Designing an antibody Fv against a hemerythrin domain-containing protein

An arginine surrounded by acidic side chains marks this largely helical site on a hemerythrin domain-containing protein from the Terrabacteria group. All structures and binding effects here are computed, and none has been measured.

Target: MCEYCGCRRIPEIERLGREHESIVEIADEAYAQRDDRAARNALLDRLREALVPHAEREERGVFAEARRVGMGGWYVADLEDDHRRFKEVLDDPASLDVPAMVRLLEDLDRHIAIEEYEVFPAAVARFDEDQWNAIDARG

Starting Fv: VH: EVQLVQSGAEVKKPGESLRISCKGSGYKSKRYYTTWVRQMPGKGLEWMGRIYPRYEYTNYSPSFQGHVTISADKSISTAYLQWSSLKASDTAMYYCARSDRKNLSLFVYWGQGTLVTVSS VL: DIQMTQSPSSLSASVGDRVTITCRASQSVGMYLNWYQQKPGKAPKLLIYAIFNLQSGVPSRFSGSGSGTDFTLTISSLQPEDFATYYCQQNYSSDSITFGQGTKVEIK

Predicted structure:
Amino acid sequence: MCEYCGCRRIPEIERLGREHESIVEIADEAYAQRDDRAARNALLDRLREALVPHAEREERGVFAEARRVGMGGWYVADLEDDHRRFKEVLDDPASLDVPAMVRLLEDLDRHIAIEEYEVFPAAVARFDEDQWNAIDARG
Amino acid sequence: EVQLVQSGAEVKKPGESLRISCKGSGYKSKRYYTTWVRQMPGKGLEWMGRIYPRYEYTNYSPSFQGHVTISADKSISTAYLQWSSLKASDTAMYYCARSDRKNLSLFVYWGQGTLVTVSS
Amino acid sequence: DIQMTQSPSSLSASVGDRVTITCRASQSVGMYLNWYQQKPGKAPKLLIYAIFNLQSGVPSRFSGSGSGTDFTLTISSLQPEDFATYYCQQNYSSDSITFGQGTKVEIK
Repeated sequence: MCEYCGCRRIPEIERLGREHESIVEIADEAYAQRDDRAARNALLDRLREALVPHAEREERGVFAEARRVGMGGWYVADLEDDHRRFKEVLDDPASLDVPAMVRLLEDLDRHIAIEEYEVFPAAVARFDEDQWNAIDARG
Repeated sequence: EVQLVQSGAEVKKPGESLRISCKGSGYKSKRYYTTWVRQMPGKGLEWMGRIYPRYEYTNYSPSFQGHVTISADKSISTAYLQWSSLKASDTAMYYCARSDRKNLSLFVYWGQGTLVTVSS
Repeated sequence: DIQMTQSPSSLSASVGDRVTITCRASQSVGMYLNWYQQKPGKAPKLLIYAIFNLQSGVPSRFSGSGSGTDFTLTISSLQPEDFATYYCQQNYSSDSITFGQGTKVEIK
């Protein structure tokens, strides 16, 4: 989570950050179990279960509001494409060799960092109370 | 504050082995990439490859695959670039670079460079 | 590999001029386009990341624009300290990173 912008004061951003922490913990354990195919694949299934609802929350909340107010430099479409790619890869964890899994986990780490250090701080700086209320209403 | 300090300049002969180092300090997270970049005399920047110490996984540019080895020792925050057999064409400046926590795949912090000269 | 082609390879300009440097990717790189400055004898320095965003400490005369495959670095009013070589760089995938060939900016 970004330590410079006070992002933690916004309840939605704090929630998304905690979800990122959970996702990263599952990803780390999947890497640790990389040589135990059954354990690894169970953890990748859990990763998908955490990631899908999280991605949907971002897309209907912060990302939708970013689009509505024209934060065009934020690459929201590219981040949503990442979400689709992660979901597709995680639909069949048994098909992944270890290098392919590591690429997924690295891309996920990069994706989370972009959200926490670029998108969320810009949203905190730019969204007003009406926009945060709209995000809250969408749940 | 993140700082990267590279090992000193090297003068070598073709066929010799070499390992150069890049030691980081001031780091708050293991979520960063360490990258090696070559710059031949008078030329541009070339990405050689990188290591993600969190997963201890290394990616190489196709141009450097099989020619160099990138590794890291997390316990001392140090990355390495190694040749088993240097060529004269390896004469160049070598930079390490590291992302920061907010831009994990960017080259935010740079070492001072290590000049490697390979000549008979 | 995604090839990054910069144009021009060099240019000369006067203090106060508006300078533009272009970068073309061989395929779309989305938002994953960054700019670096390198002065003679120094390590490169990050200027702009993710097309538009100025790195901390970078003067506001620098700006980035573009999308997809075509990108531009602009210096609105060239200063003496801007004499340097500029590189674009794509980081579209974690395992595919390339720099442009560089653009040398010389002060007349």

Numbering is sequential along each chain. H: and L: mark the binder's heavy and light chains, and unprefixed residues, such as that arginine, R110, are the target's. Each step is compared with the reference, the best design so far.

Step 1 swaps D to E at position L:95 in CDR-L3, where the aspartate forms a salt bridge with R103. The variant underperforms in silico and is dropped. It has no reliable pose, but since the charge is unchanged, the extra length may be the problem.

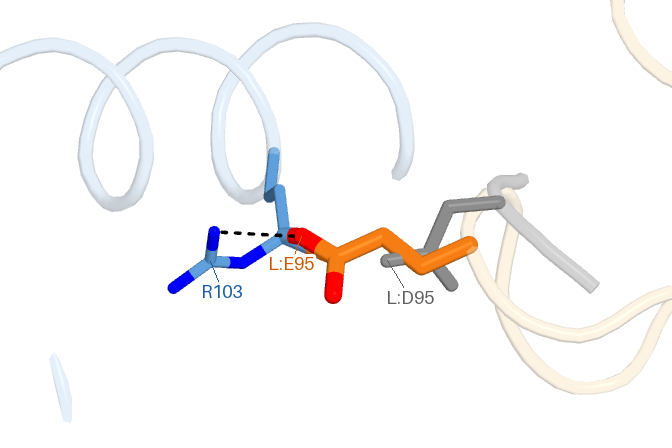
D to E at L:95 beside R103, with old side chains gray, new ones orange and target residues blue. These views use one predicted model apiece and draw its polar contacts as dashes; the discussion ignores those that don't recur across predictions.

Step 2 combines L to Y at position H:104 in CDR-H3 with S to D at position L:93. The leucine rests against D109, and the serine grazes R110. The pair is predicted to be damaging, so the reference stands. Its placement is uncertain, and neither added bulk nor added charge can be singled out.

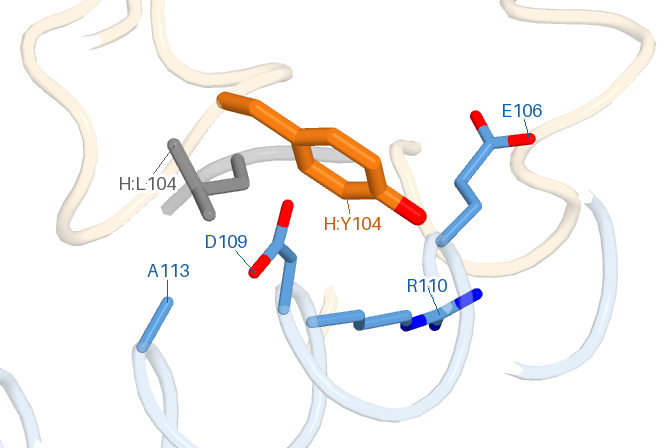
L to Y at H:104, with E106, D109, R110 and A113.

Step 3 makes R to H at position H:54 in CDR-H2 and R to E at position H:101 in CDR-H3. The first arginine pairs with D28, while the second pairs with E3 and leans on Y117. This design is predicted to bind more tightly and becomes the reference. H:H54 hydrogen-bonds to D28, and H:E101 keeps Y117 but gives up E3, while L:A50 and L:N53 lose Y75. Lost contacts hardly explain a gain, though the compact histidine may fit better beside D28.

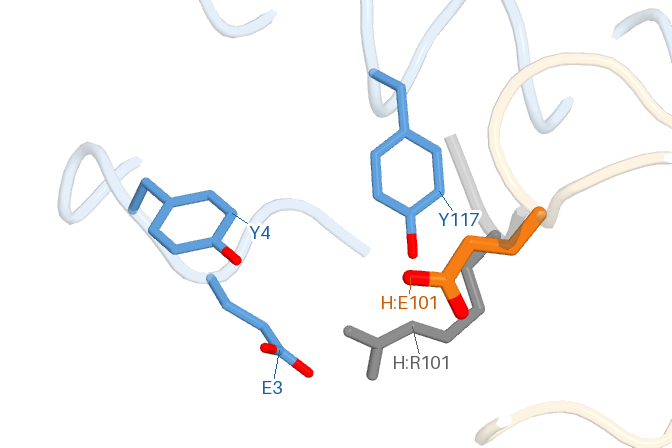
R to E at H:101, with E3, Y4 and Y117.

Step 4 swaps Y to S at position H:55 and Y to A at position H:57, both in CDR-H2. H:Y55 hydrogen-bonds to D28, makes a backbone hydrogen bond with Y31, and lies against Y31, V102, L105 and E106. H:Y57 covers P99 and V102. The change is predicted to destabilize the complex severely and is discarded. No dependable pose emerges, plausibly because so much packing surface is gone.

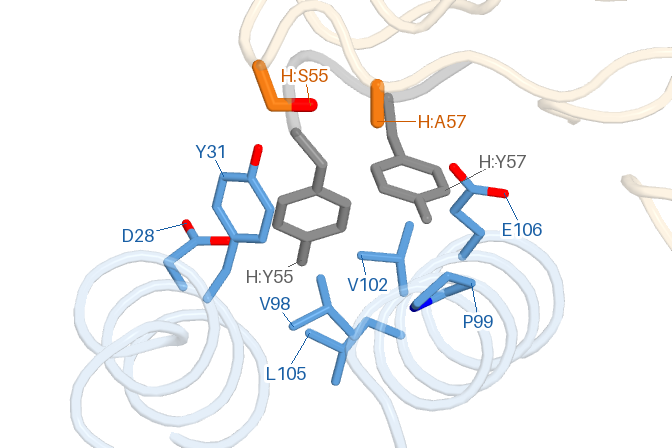
Y to S at H:55 and Y to A at H:57, overlaid on the earlier pose near D28, Y31, P99 and V102.

Step 5 tries Y to H at position H:55 alone, replacing the same tyrosine between D28, Y31 and L105. It underperforms badly in silico, and tyrosine stays. The model cannot place this variant with confidence. A smaller, more polar ring probably cannot both fill the patch and reach D28.

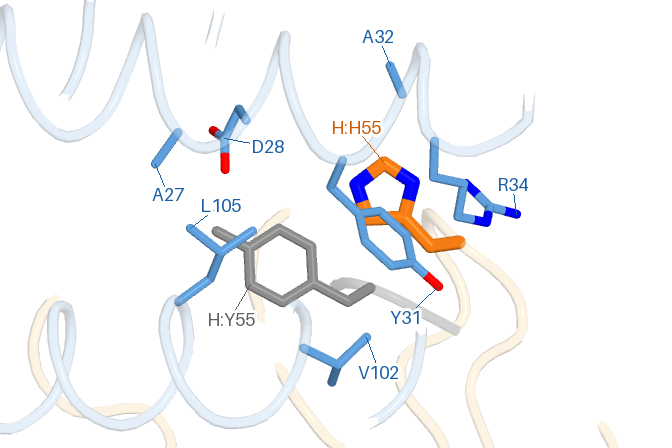
Y to H at H:55, with D28, Y31, V102 and L105.

Step 6 brings N to D at position L:91 and S to T at position L:93 in CDR-L3. The asparagine has a backbone hydrogen bond with R110, and the serine brushes D107 and R110. Together they are predicted to stabilize the complex, and both carry forward. L:D91 keeps that bond and adds a salt bridge to R110, L:T93 only skims R110, and L:N53 regains Y75. The charge pair is the likeliest reason, although neither swap is tested alone.

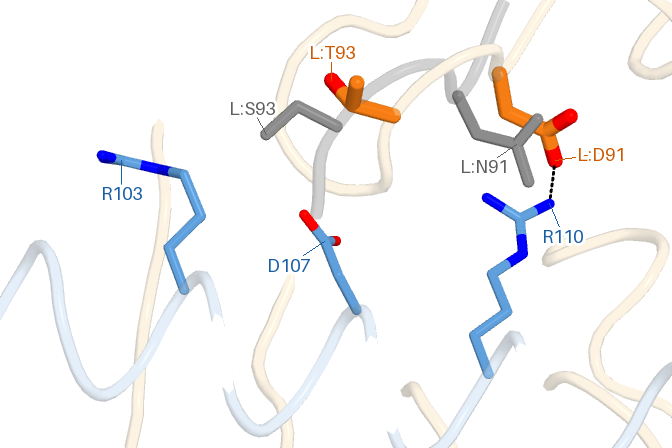
N to D at L:91 and S to T at L:93, with R103, D107 and R110.

Step 7 is Y to K at position H:55, where the tyrosine still bonds to D28 and lies against Y31, L105 and E106. The variant is predicted to bind far more weakly and is set aside. Its pose is unresolved. Lysine could in principle pair with the nearby acids, but a flexible chain seems a poor substitute for a broad ring.

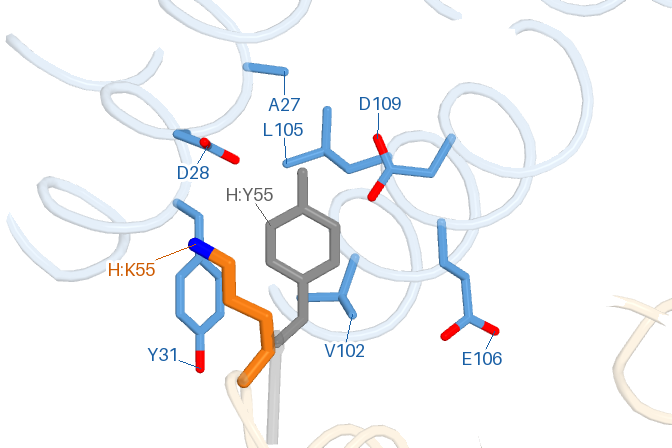
Y to K at H:55, overlaid on the earlier pose near D28, Y31, L105 and E106.

Step 8 pairs R to H at position H:50, whose arginine forms a salt bridge with E106, with Y to A at position H:55, the ring against Y31 and L105. The combination is predicted to be highly damaging, leaving the reference unchanged. There is no trustworthy pose. Losing the tyrosine could account for this, so it says little about H:50.

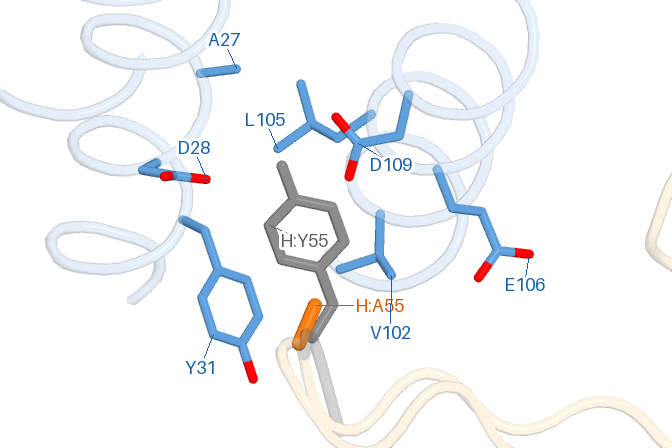
Y to A at H:55, overlaid on the earlier pose near D28, Y31, L105 and E106.

Step 9 swaps Y to F at position L:92, a CDR-L3 residue now only lightly touching R85 and R110. Weaker binding is predicted, and the swap is dropped. L:F92 makes a backbone hydrogen bond with R110, and H:L104 picks up A113. These contacts do not explain the loss.

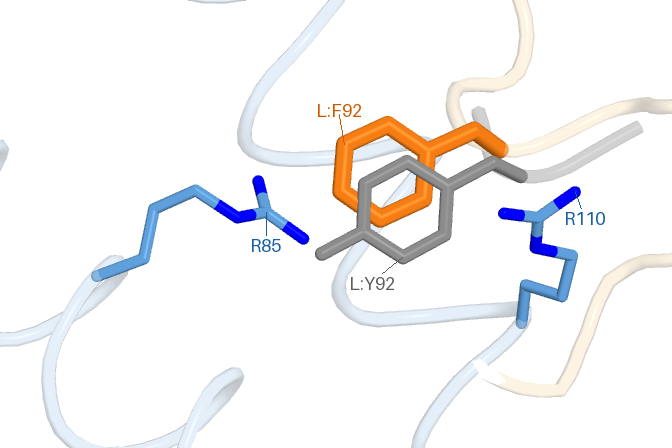
Y to F at L:92, with R85 and R110.

Step 10 makes H to K at position H:54 and Y to W at position L:32 in CDR-L1. The histidine bonds to D28, and the tyrosine sits against R110 and I114. The design underperforms by a wide margin in silico and is not kept. L:W32 has the same neighbors, and H:K54 forms salt bridges with D28 and D109, but H:R31 loses its own to those acids and L:N53 loses Y75. Lysine may be displacing H:R31, though tryptophan could also contribute.

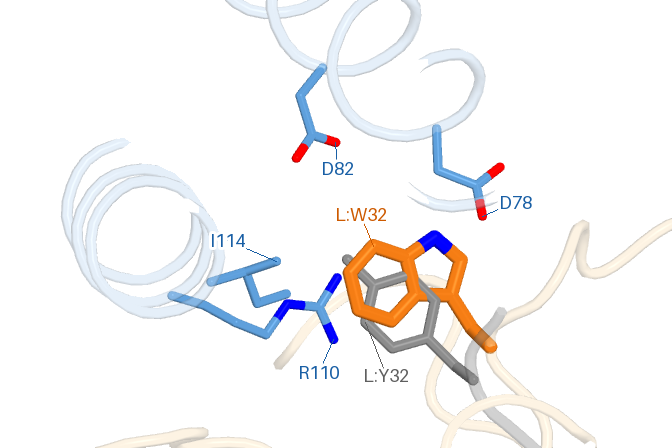
Y to W at L:32, with D78, D82, R110 and I114.

Step 11 combines H to R at position H:54, the partner of D28, with E to F at position H:101, which rests on Y117. Strong destabilization of the complex is predicted, so neither is adopted. With no settled pose, the cause is unclear, but this again puts a long cation near the acids H:R31 uses.

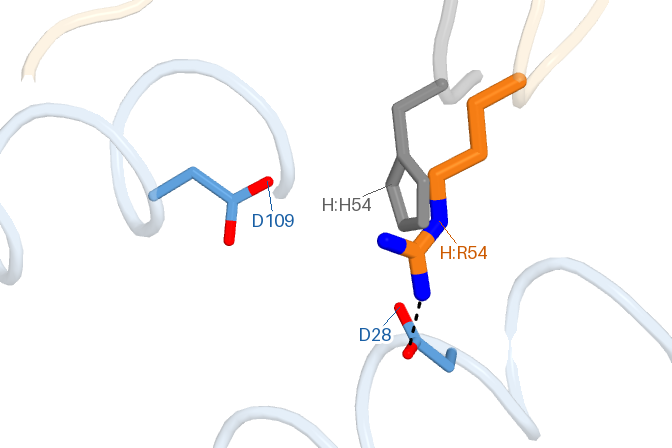
H to R at H:54, with D28 and D109.

Step 12 swaps K to T at position H:30 in CDR-H1, where lysine has no lasting target contact. This is predicted to be advantageous and gives a new reference. Threonine has none either, but contacts shift elsewhere. H:Y33 gains R110, H:N103 bonds to Y75, and H:R50 comes close to the like-charged R110. Meanwhile H:E101 leaves Y117, L:Y32 leaves R110 and L:N53 loses Y75. The benefit is presumably indirect, perhaps through loop shape.

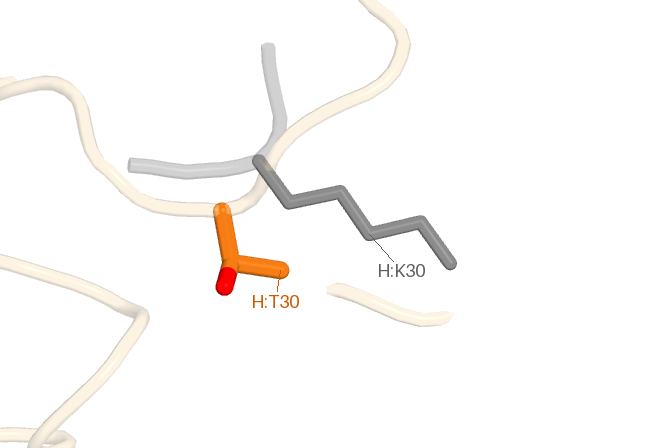
K to T at H:30, with no target residue close enough to draw.

Step 13 tries H to R at position H:54 alone, replacing the histidine bonded to D28. Binding is predicted to be much weaker, and histidine stays. Although the variant cannot be placed reliably, the swap is isolated. It suggests that a long cation suits this spot poorly, perhaps because it competes with H:R31.

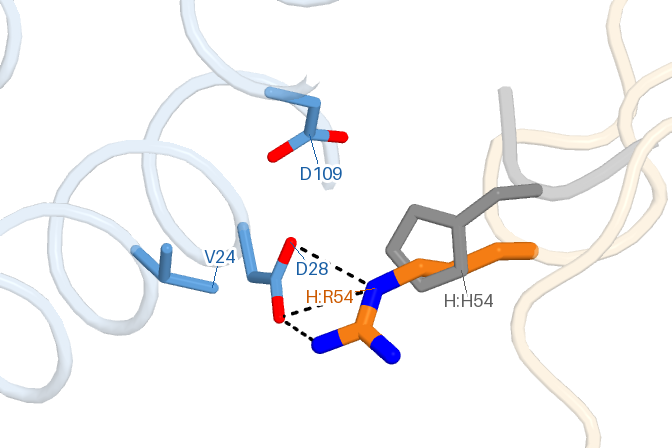
H to R at H:54, with V24, D28 and D109.

Step 14 is Y to N at position H:57, where the ring covers P99 and V102. The variant outperforms the reference in silico and replaces it. H:N57 keeps V102, leaves P99 and hydrogen-bonds to E106, while L:S94 loses a backbone bond with D107. The amide's new bond may outweigh the lost packing, which also hints that H:55 drove the result in step 4.

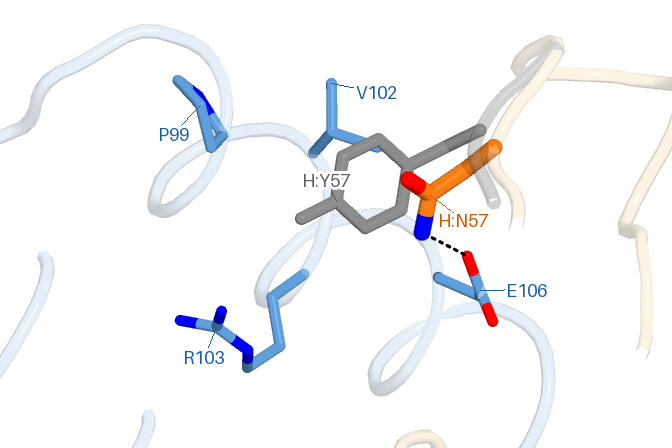
Y to N at H:57, with P99, V102, R103 and E106.

That design is the overall best, carrying H:T30, H:H54, H:N57, H:E101, L:D91 and L:T93. Its modelled interface is confident, and it is predicted to bind far more tightly than the start.

Final Fv: VH: EVQLVQSGAEVKKPGESLRISCKGSGYKSTRYYTTWVRQMPGKGLEWMGRIYPHYENTNYSPSFQGHVTISADKSISTAYLQWSSLKASDTAMYYCARSDEKNLSLFVYWGQGTLVTVSS VL: DIQMTQSPSSLSASVGDRVTITCRASQSVGMYLNWYQQKPGKAPKLLIYAIFNLQSGVPSRFSGSGSGTDFTLTISSLQPEDFATYYCQQDYTSDSITFGQGTKVEIK

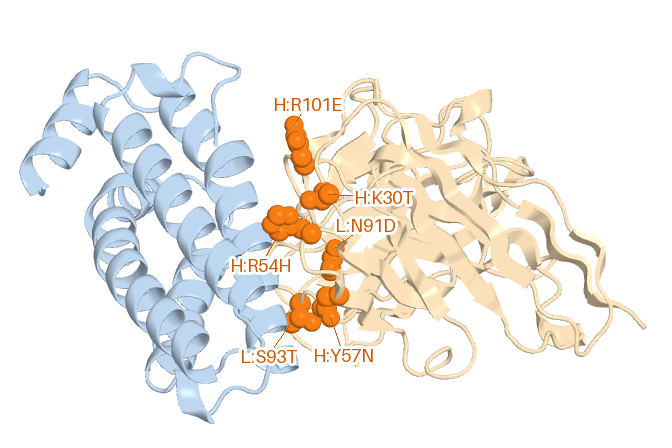
The final complex, with target pale blue, binder pale orange and changed side chains as orange spheres.

The predictions favor tyrosine at H:55, spanning D28, Y31, L105 and E106, since every variant lacking it fares far worse. Around it they favor compact hydrogen-bonding residues, histidine at H:54 for D28 and asparagine at H:57 for E106, with H:R31 supplying the charge for D28 and D109. They also favor aspartate at L:91 facing R110, introduced alongside L:T93, and threonine over lysine at H:30. H:L104, L:M31 and L:Y32 provide further modelled packing toward A113, Y75 and I114. They argue against long cations at H:54, lengthening L:D95 and removing the hydroxyl of L:Y92.